# Swaps in an antibody Fv against PF0239

The target was UPF0147 protein PF0239 from Pyrococcus furiosus.

Target sequence: MIVEVVVMTNIEERINQIIQVLREQVVQDTAVPRNIRRAAEQAIEALQNKEKEPAVRAADAIAILEEISEDPNMPLHTRTIIWEVLGALEQIK

Starting Fv, numbered sequentially along each chain: VH: QVQLVQSGAEVKKPGSSVKVSCKASGGTFNRYSIHWVRQAPGQGLEWMGEIAMTFLVSDYNQRFKGRVTITADESTSTAYMELSSLRSEDTAVYYCARADKDEDIDIIDIWGQGTLVTVSS VL: DIVMTQTPLSLSVTPGQPASISCRSSQSLVDSDGKNYLHWYLQKPGQSPQLLIYEASNRFSGVPDRFSGSGSGTDFTLKISRVEAEDVGVYYCMQYMYAPYTFGQGTKLEIK

Co-folded model of the target and the binder:
Amino acid sequence: MIVEVVVMTNIEERINQIIQVLREQVVQDTAVPRNIRRAAEQAIEALQNKEKEPAVRAADAIAILEEISEDPNMPLHTRTIIWEVLGALEQIK
Amino acid sequence: QVQLVQSGAEVKKPGSSVKVSCKASGGTFNRYSIHWVRQAPGQGLEWMGEIAMTFLVSDYNQRFKGRVTITADESTSTAYMELSSLRSEDTAVYYCARADKDEDIDIIDIWGQGTLVTVSS
Amino acid sequence: DIVMTQTPLSLSVTPGQPASISCRSSQSLVDSDGKNYLHWYLQKPGQSPQLLIYEASNRFSGVPDRFSGSGSGTDFTLKISRVEAEDVGVYYCMQYMYAPYTFGQGTKLEIK
């Protein structure tokens, strides 16, 4: 159905935008400590798991990113990015 | 289990380049990070960089800025390290090493046999 | 860059006696979950490095139980309860938290 395709495309577009942010601004940022870059990679992998529904993928990614969200070694600019990503993920349901 | 097999020893002149290969066998290539570490004769270990296979993203030690390039070919499960503008102090054994990116563990656990690169005039 | 400082740089040990190697980092290596991104490697003569201890205190598969690691944050210790002839080589600590990843200078273990 055209309506179903548009809804899924919009949700998948939002997920892809979140993946892009995590890849470009966390995974590829060498100033970010390895535990945080690894968490971002794992969150991306969870978001890309097409065997699960978008809401489940988002919940899995939230769980991963929340584990490192209070890490004192996280740079300030990265903390802002993670909080924005968590907010965006919470809207996927 | 996973093995890392490197290309053979090389003798190079100053100012040239060397490209060392590292072939992985016995595992899923896209779950690894391949690191490059060198060891000058009688010296310690020096990290040069890595490539994360998930996104083919490379990260480099700034000490080698502009001289080192790390790449991979997924179809052959082979990573490469190229070092340009060689100097005599680049004489070293060059190791590749795997970091297994399993859900619970991210550690460098398997090393290649090493490749001696000798830079002499 | 994080500086990793090992002491001593050289050990000569009678077989059956204990050995202890210290590693200090210039910056904390512990994450919010209490994991320490500090690993220990042994390079036997003529060989590639091999993993002994990961995350400060966990023995890697196949490593004898006479090896143990301890410490957190900036101060770490590797202990060998009873040194054997096969333990000869150079021991390195490595921080795996902040690129560029760095090694200690190495501690050469020899048998008397």

All structures and outcomes here were predicted by a model, and none was verified by measurement.

## Step 1: heavy T54S

The model suggested that heavy T54S left affinity lower than before. The swap removed a methyl group in CDR-H2, but neither version docked reliably, so contacts offered no explanation. The starting Fv remained the template, the design on which each swap was made.

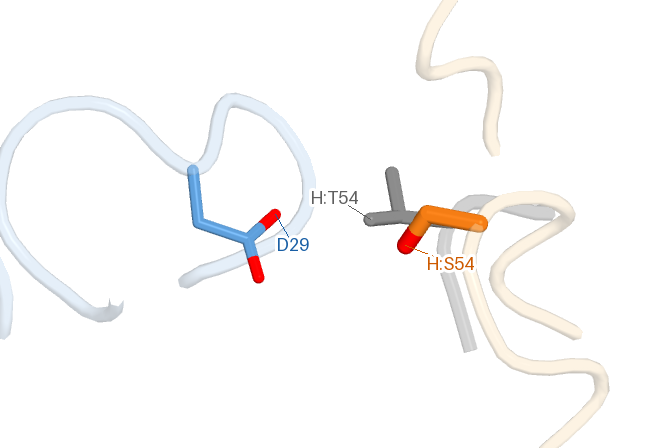
Heavy T54S near target D29, with the old binder laid onto the new pose (old side chain gray, new one orange, target blue). The close-ups each come from a single predicted structure, whose polar contacts are dashed; the text counts only contacts that most of the models share.

## Step 2: heavy D102G

Heavy D102G was evaluated, and this binder was predicted to bind more weakly than the template. Glycine removed a charge and may have loosened CDR-H3, though without a dependable complex the cause stayed open. The swap was dropped.

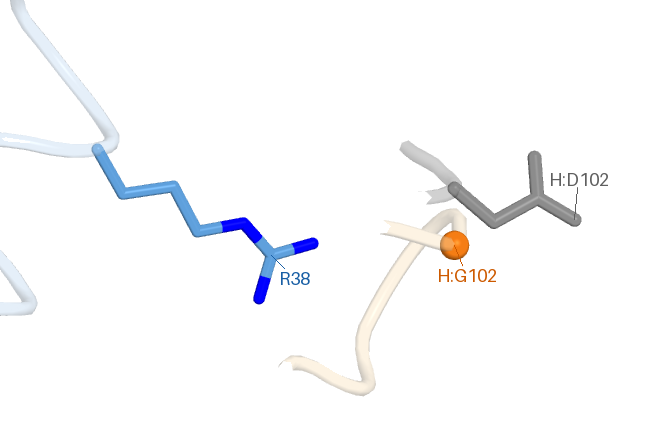
Heavy D102G with target R38.

## Step 3: light Y98R

The light Y98R swap seemed to hurt predicted binding. It replaced an aromatic ring in CDR-L3 with a flexible, positive side chain. The placement of the Fv was still too uncertain to interpret, and tyrosine stayed.

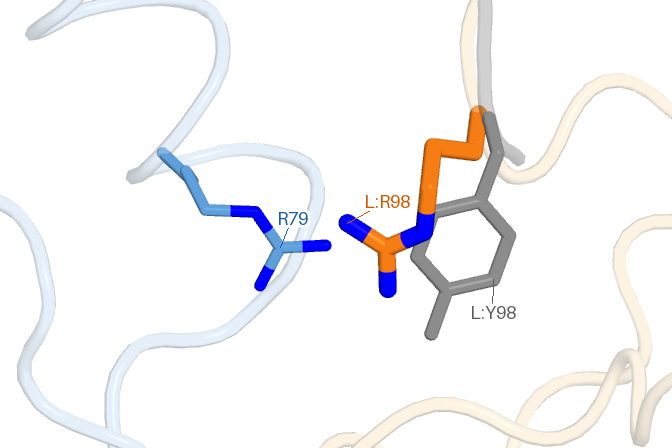
Light Y98R near target R79, with the old binder overlaid on the new pose.

## Step 4: light M97L

With the template as the baseline, light M97L raised predicted affinity. The Fv now took a definite position, with light L97 of CDR-L3 resting against target P33 and N35 and forming a backbone-to-backbone hydrogen bond with target R34. Leucine, less flexible than methionine, may have steadied this pairing where a target loop entered a helix. The variant became the template.

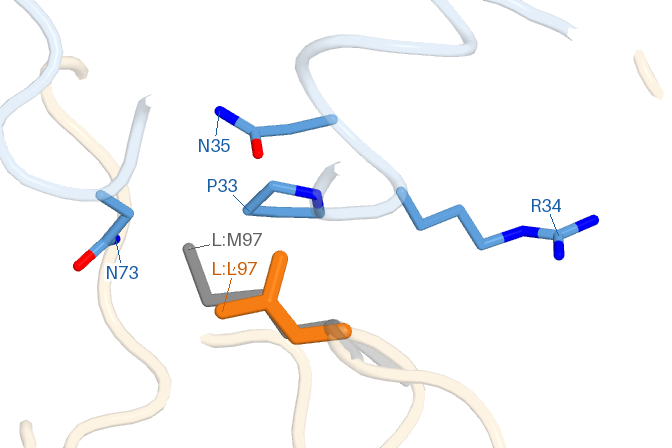
Light M97L with target P33, R34, N35 and N73.

## Step 5: heavy K101Q, light V30L and light Y96Q

The sequence containing heavy K101Q, light V30L and light Y96Q bound far more loosely in the model. In CDR-H3, heavy K101 had formed a salt bridge with target E41 and a backbone hydrogen bond to target R38, despite lying near the positive target R34. Light V30 had bonded through its backbone to target N73, while light Y96 had leaned on and hydrogen-bonded to target R34.

The variant had no reliable pose and was dropped. Losing the lysine's charge or the tyrosine's ring could have been responsible, but the swaps were not separated.

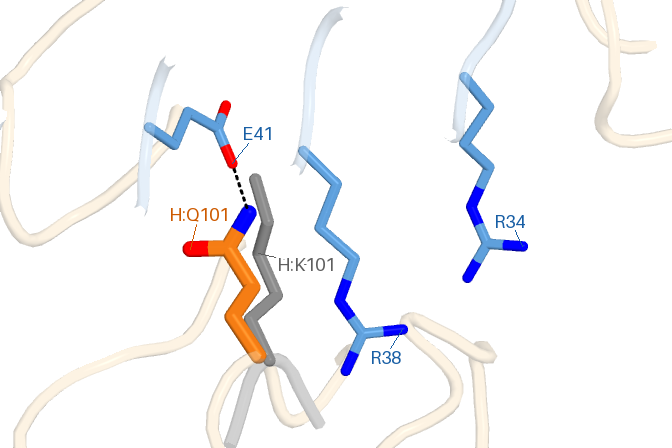
Heavy K101Q with target R34, R38 and E41.

## Step 6: light Y98N

The light Y98N variant's predicted affinity sank far below the template's. Light Y98 had lain against target P33 and N73 and hydrogen-bonded to the latter; with asparagine, the docking became uncertain. Asparagine can also hydrogen-bond, so the likelier loss was the ring's reach and flat face, a good partner for proline. The template was kept.

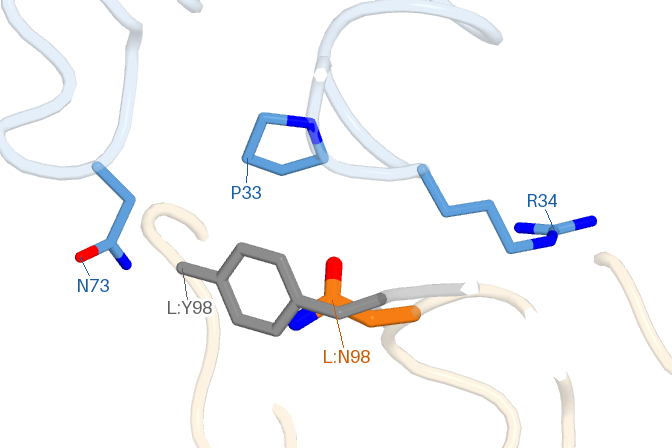
Light Y98N with target P33, R34 and N73.

## Step 7: heavy F55I, light D31G and light L97A

The model suggested that heavy F55I, light D31G and light L97A together left affinity much higher than before. In CDR-H2, heavy F55 had rested only on target I44, whereas isoleucine lay along the target helix at E41, I44, E45 and Q48. A compact branched chain may have fitted that surface better than a ring.

In CDR-L1, light G31 gave up the aspartate's contact with target N35 and only grazed target N73. Light A97 lost leucine's packing but kept the backbone bond to target R34. Elsewhere, heavy S58 gained a backbone hydrogen bond to target Q28, and heavy E50 gained a salt bridge with target R37 while nearing the like-charged target E41. CDR-L1 lost further contacts with target N35, D71 and N73.

No swap could be credited alone, and all three entered the template.

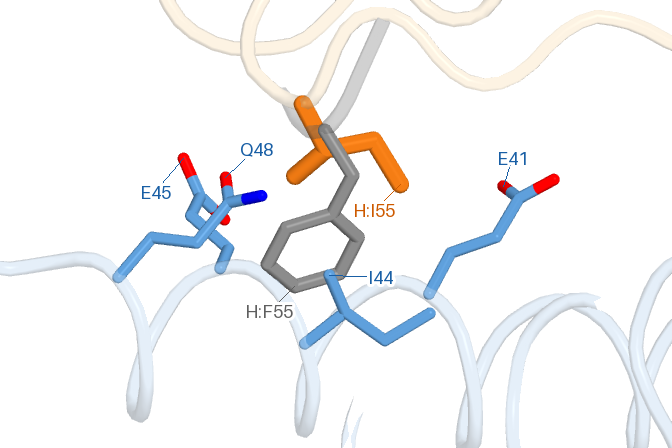
Heavy F55I with target E41, I44, E45 and Q48, the old binder overlaid on the new pose.

## Step 8: heavy A52V and light A97L

Heavy A52V was evaluated with light A97L, and this binder was predicted to bind about as strongly as the template. Valine in CDR-H2 pressed on target E41, which alanine had only brushed, and light L97 kept the backbone bond to target R34. Contacts with target V27 and R38 appeared while several with target R37 vanished, perhaps cancelling out. The template was unchanged.

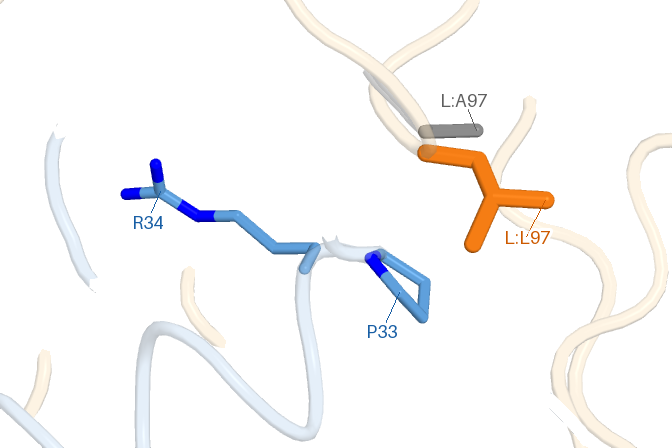
Light A97L with target P33 and R34.

## Step 9: heavy T54S

On this template, heavy T54S seemed to hurt predicted binding. Threonine had scarcely reached target E45 and Q48, while serine packed against E45 and hydrogen-bonded to it. However, heavy R31 lost its salt bridge to target E45, and heavy I55 traded target E45 and Q48 for V27. The new bond apparently did not repay those losses, and threonine stayed.

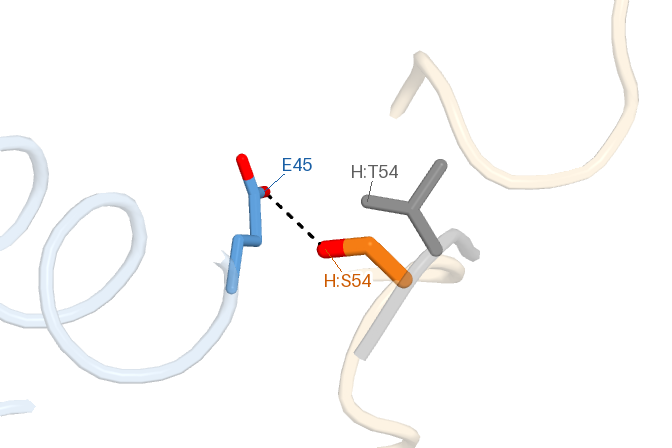
Heavy T54S with target E45.

## Step 10: heavy I55K and light Y98R

Relative to the template, heavy I55K with light Y98R sharply lowered computed affinity. The isoleucine had lain along the target helix and the tyrosine across target A31, V32 and P33. Afterward no convincing pose remained. Long charged chains probably replaced that packing poorly, though the blame could not be divided. Both swaps were dropped.

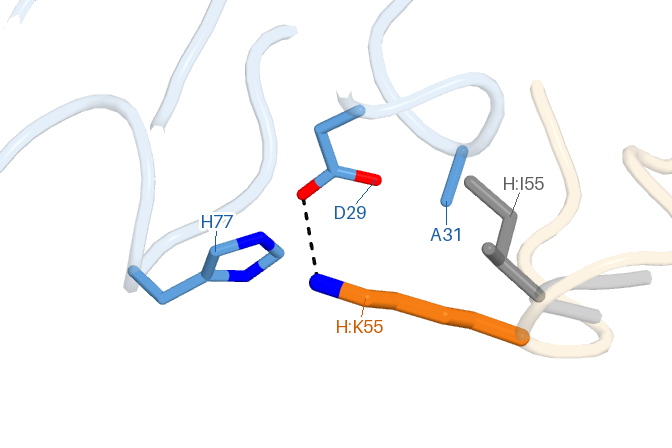
Heavy I55K with target D29, A31 and H77, the old binder overlaid on the new pose.

## Step 11: heavy S58T

The sequence containing heavy S58T was predicted to bind far more loosely. Both residues made the same backbone bond from CDR-H2 to target Q28. Heavy E50 lost its salt bridge with target R37, and contact with target E45 passed from heavy I55 to heavy T54. The added methyl may have nudged the loop, but the contacts did not explain so large a fall. Serine stayed.

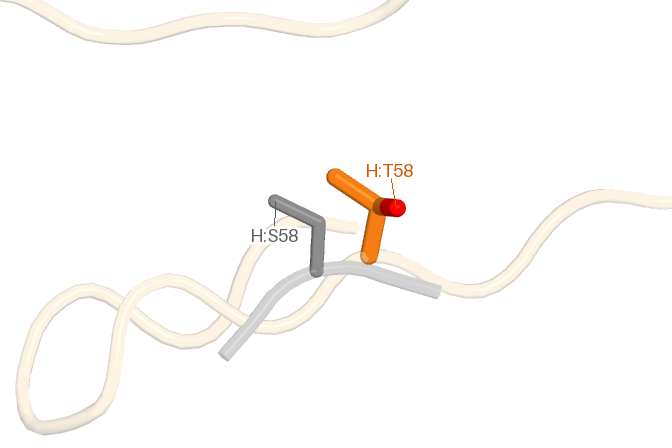
Heavy S58T, with no target residue near enough to draw.

## Step 12: light Y101W

The light Y101W variant's modelled affinity probably stayed level with the template's. This CDR-L3 tyrosine had hydrogen-bonded to target R34 and R37 and packed against the former, whereas tryptophan only skimmed target R34. Those bonds may have been dispensable, or offset by new packing of heavy I105 against target R38. The swap was not carried forward.

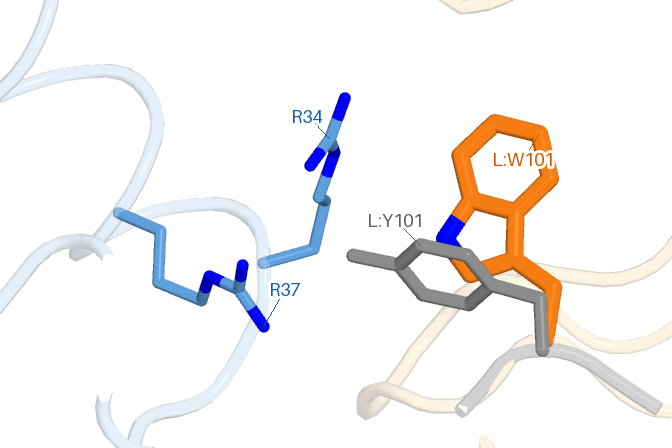
Light Y101W with target R34 and R37.

## Step 13: heavy A52V and light V30L

The model suggested that heavy A52V with light V30L left affinity higher than before. Heavy V52 turned a glancing contact with target E41 into real packing, while light L30, like the valine before it, hardly met target N73. Light A97 gained a backbone bond to target R37, although heavy E50 lost its salt bridges with target R34 and R37.

Fuller packing was a plausible cause, but heavy A52V had given no net gain with a different partner in step 8, so credit stayed with the pair. Both joined the template.

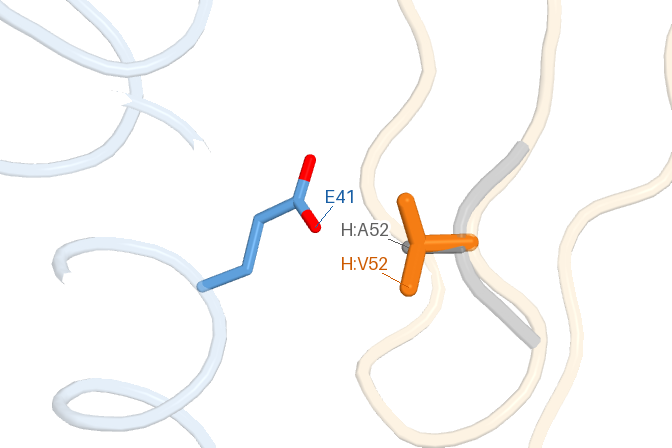
Heavy A52V with target E41.

## Step 14: heavy V52R, light A97D and light Y98I

Heavy V52R, light A97D and light Y98I were evaluated together, and predicted binding was far weaker than the template's. The pose shifted. Heavy R52 gave up valine's packing on target E41 and bonded to the backbone of target V27 and Q28, close to the positive target R37. Heavy I55 came off target E41 and I44.

Light D97 kept the backbone bonds and added contacts with target P33 and R34, while light I98 held target A31 and P33 but lost V32. Charge repulsion and lost packing may have outweighed the new bonds. None of the swaps was kept.

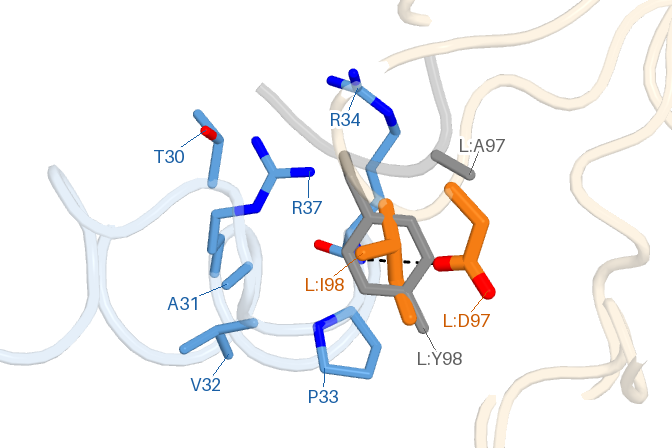
Light A97D and Y98I with target T30, A31, V32, P33, R34 and R37.

## Step 15: heavy V52K and heavy I55R

Heavy V52K with heavy I55R seemed to hurt predicted binding badly. Both old residues had rested on target E41, with heavy I55 also covering target I44, E45 and Q48. The variant could not be placed with confidence. Despite its glutamates, this helix face apparently suited compact nonpolar groups better than long positive ones. The template stood.

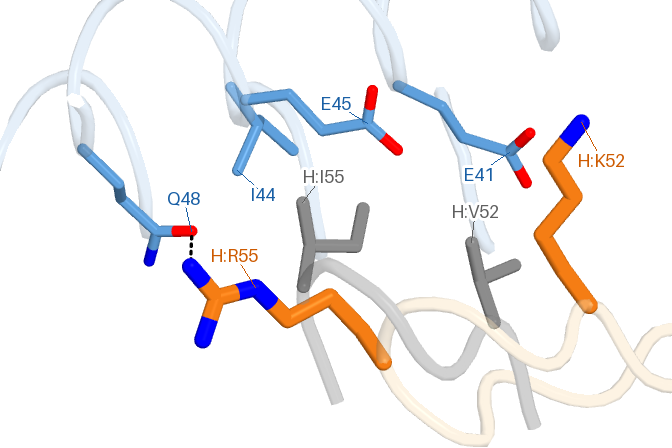
Heavy I55R and V52K with target E41, I44, E45 and Q48.

## Step 16: light A99L

With the template as the baseline, light A99L raised predicted affinity. Alanine in CDR-L3 had only just reached target T30 and R37. Leucine settled against both and against target Q28, probably filling spare room between the target's loop and helices. Heavy I55 also gained a backbone hydrogen bond to target R23. The swap was kept.

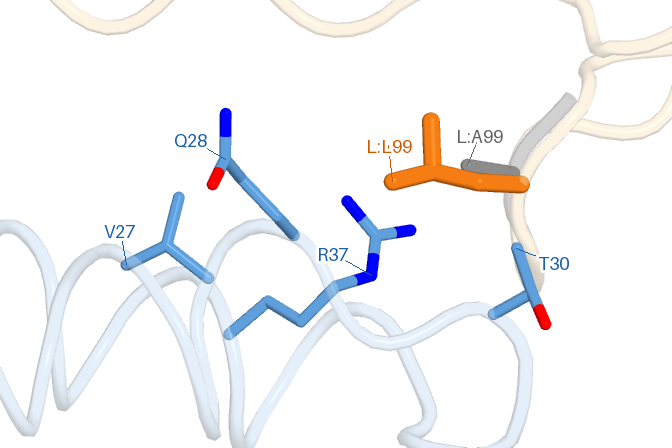
Light A99L with target V27, Q28, T30 and R37.

## The resulting design

The step 16 variant was the best overall, ranking far above the start with a confidently predicted interface. It carried heavy A52V and F55I, and light V30L, D31G, M97A and A99L.

Final sequence: VH: QVQLVQSGAEVKKPGSSVKVSCKASGGTFNRYSIHWVRQAPGQGLEWMGEIVMTILVSDYNQRFKGRVTITADESTSTAYMELSSLRSEDTAVYYCARADKDEDIDIIDIWGQGTLVTVSS VL: DIVMTQTPLSLSVTPGQPASISCRSSQSLLGSDGKNYLHWYLQKPGQSPQLLIYEASNRFSGVPDRFSGSGSGTDFTLKISRVEAEDVGVYYCMQYAYLPYTFGQGTKLEIK

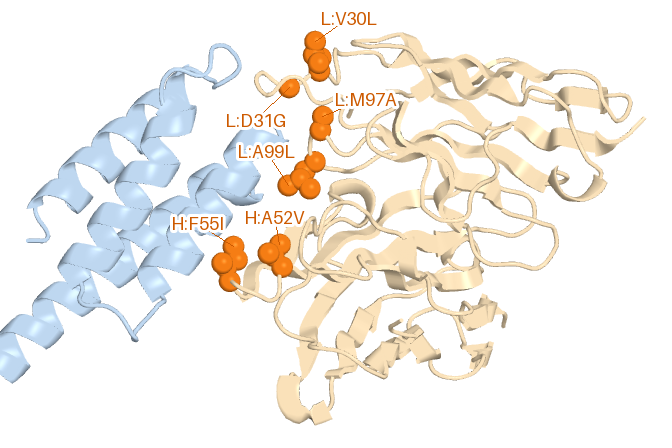
The final complex, with the target pale blue, the binder pale orange and side chains that differ from the start as orange spheres.

## What the predictions favored

In CDR-H2, the predictions favored compact, branched nonpolar side chains: heavy V52 on target E41, and heavy I55 on target V27, E41 and I44. Beside them, threonine was preferred to serine at heavy 54, facing target E45, and serine to threonine at heavy 58, whose backbone bonded to target Q28.

In CDR-L3, they favored alanine or leucine at light 97, whose backbone paired with target R34, tyrosine at light 98 across target A31 to P33, and leucine at light 99 against target Q28, T30 and R37. Further support came from residues that were never varied, including the acidic heavy D106 at target R34, the nonpolar heavy I105 at target R38, and the hydroxyl-bearing light S32 at target N35 and D71.

The predictions argued against replacing light Y98 and against long positive side chains at heavy 52 and 55, although the latter were tried only in combinations. Overall, they tended to reward close packing and retained backbone bonds more than extra charges or side-chain hydrogen bonds.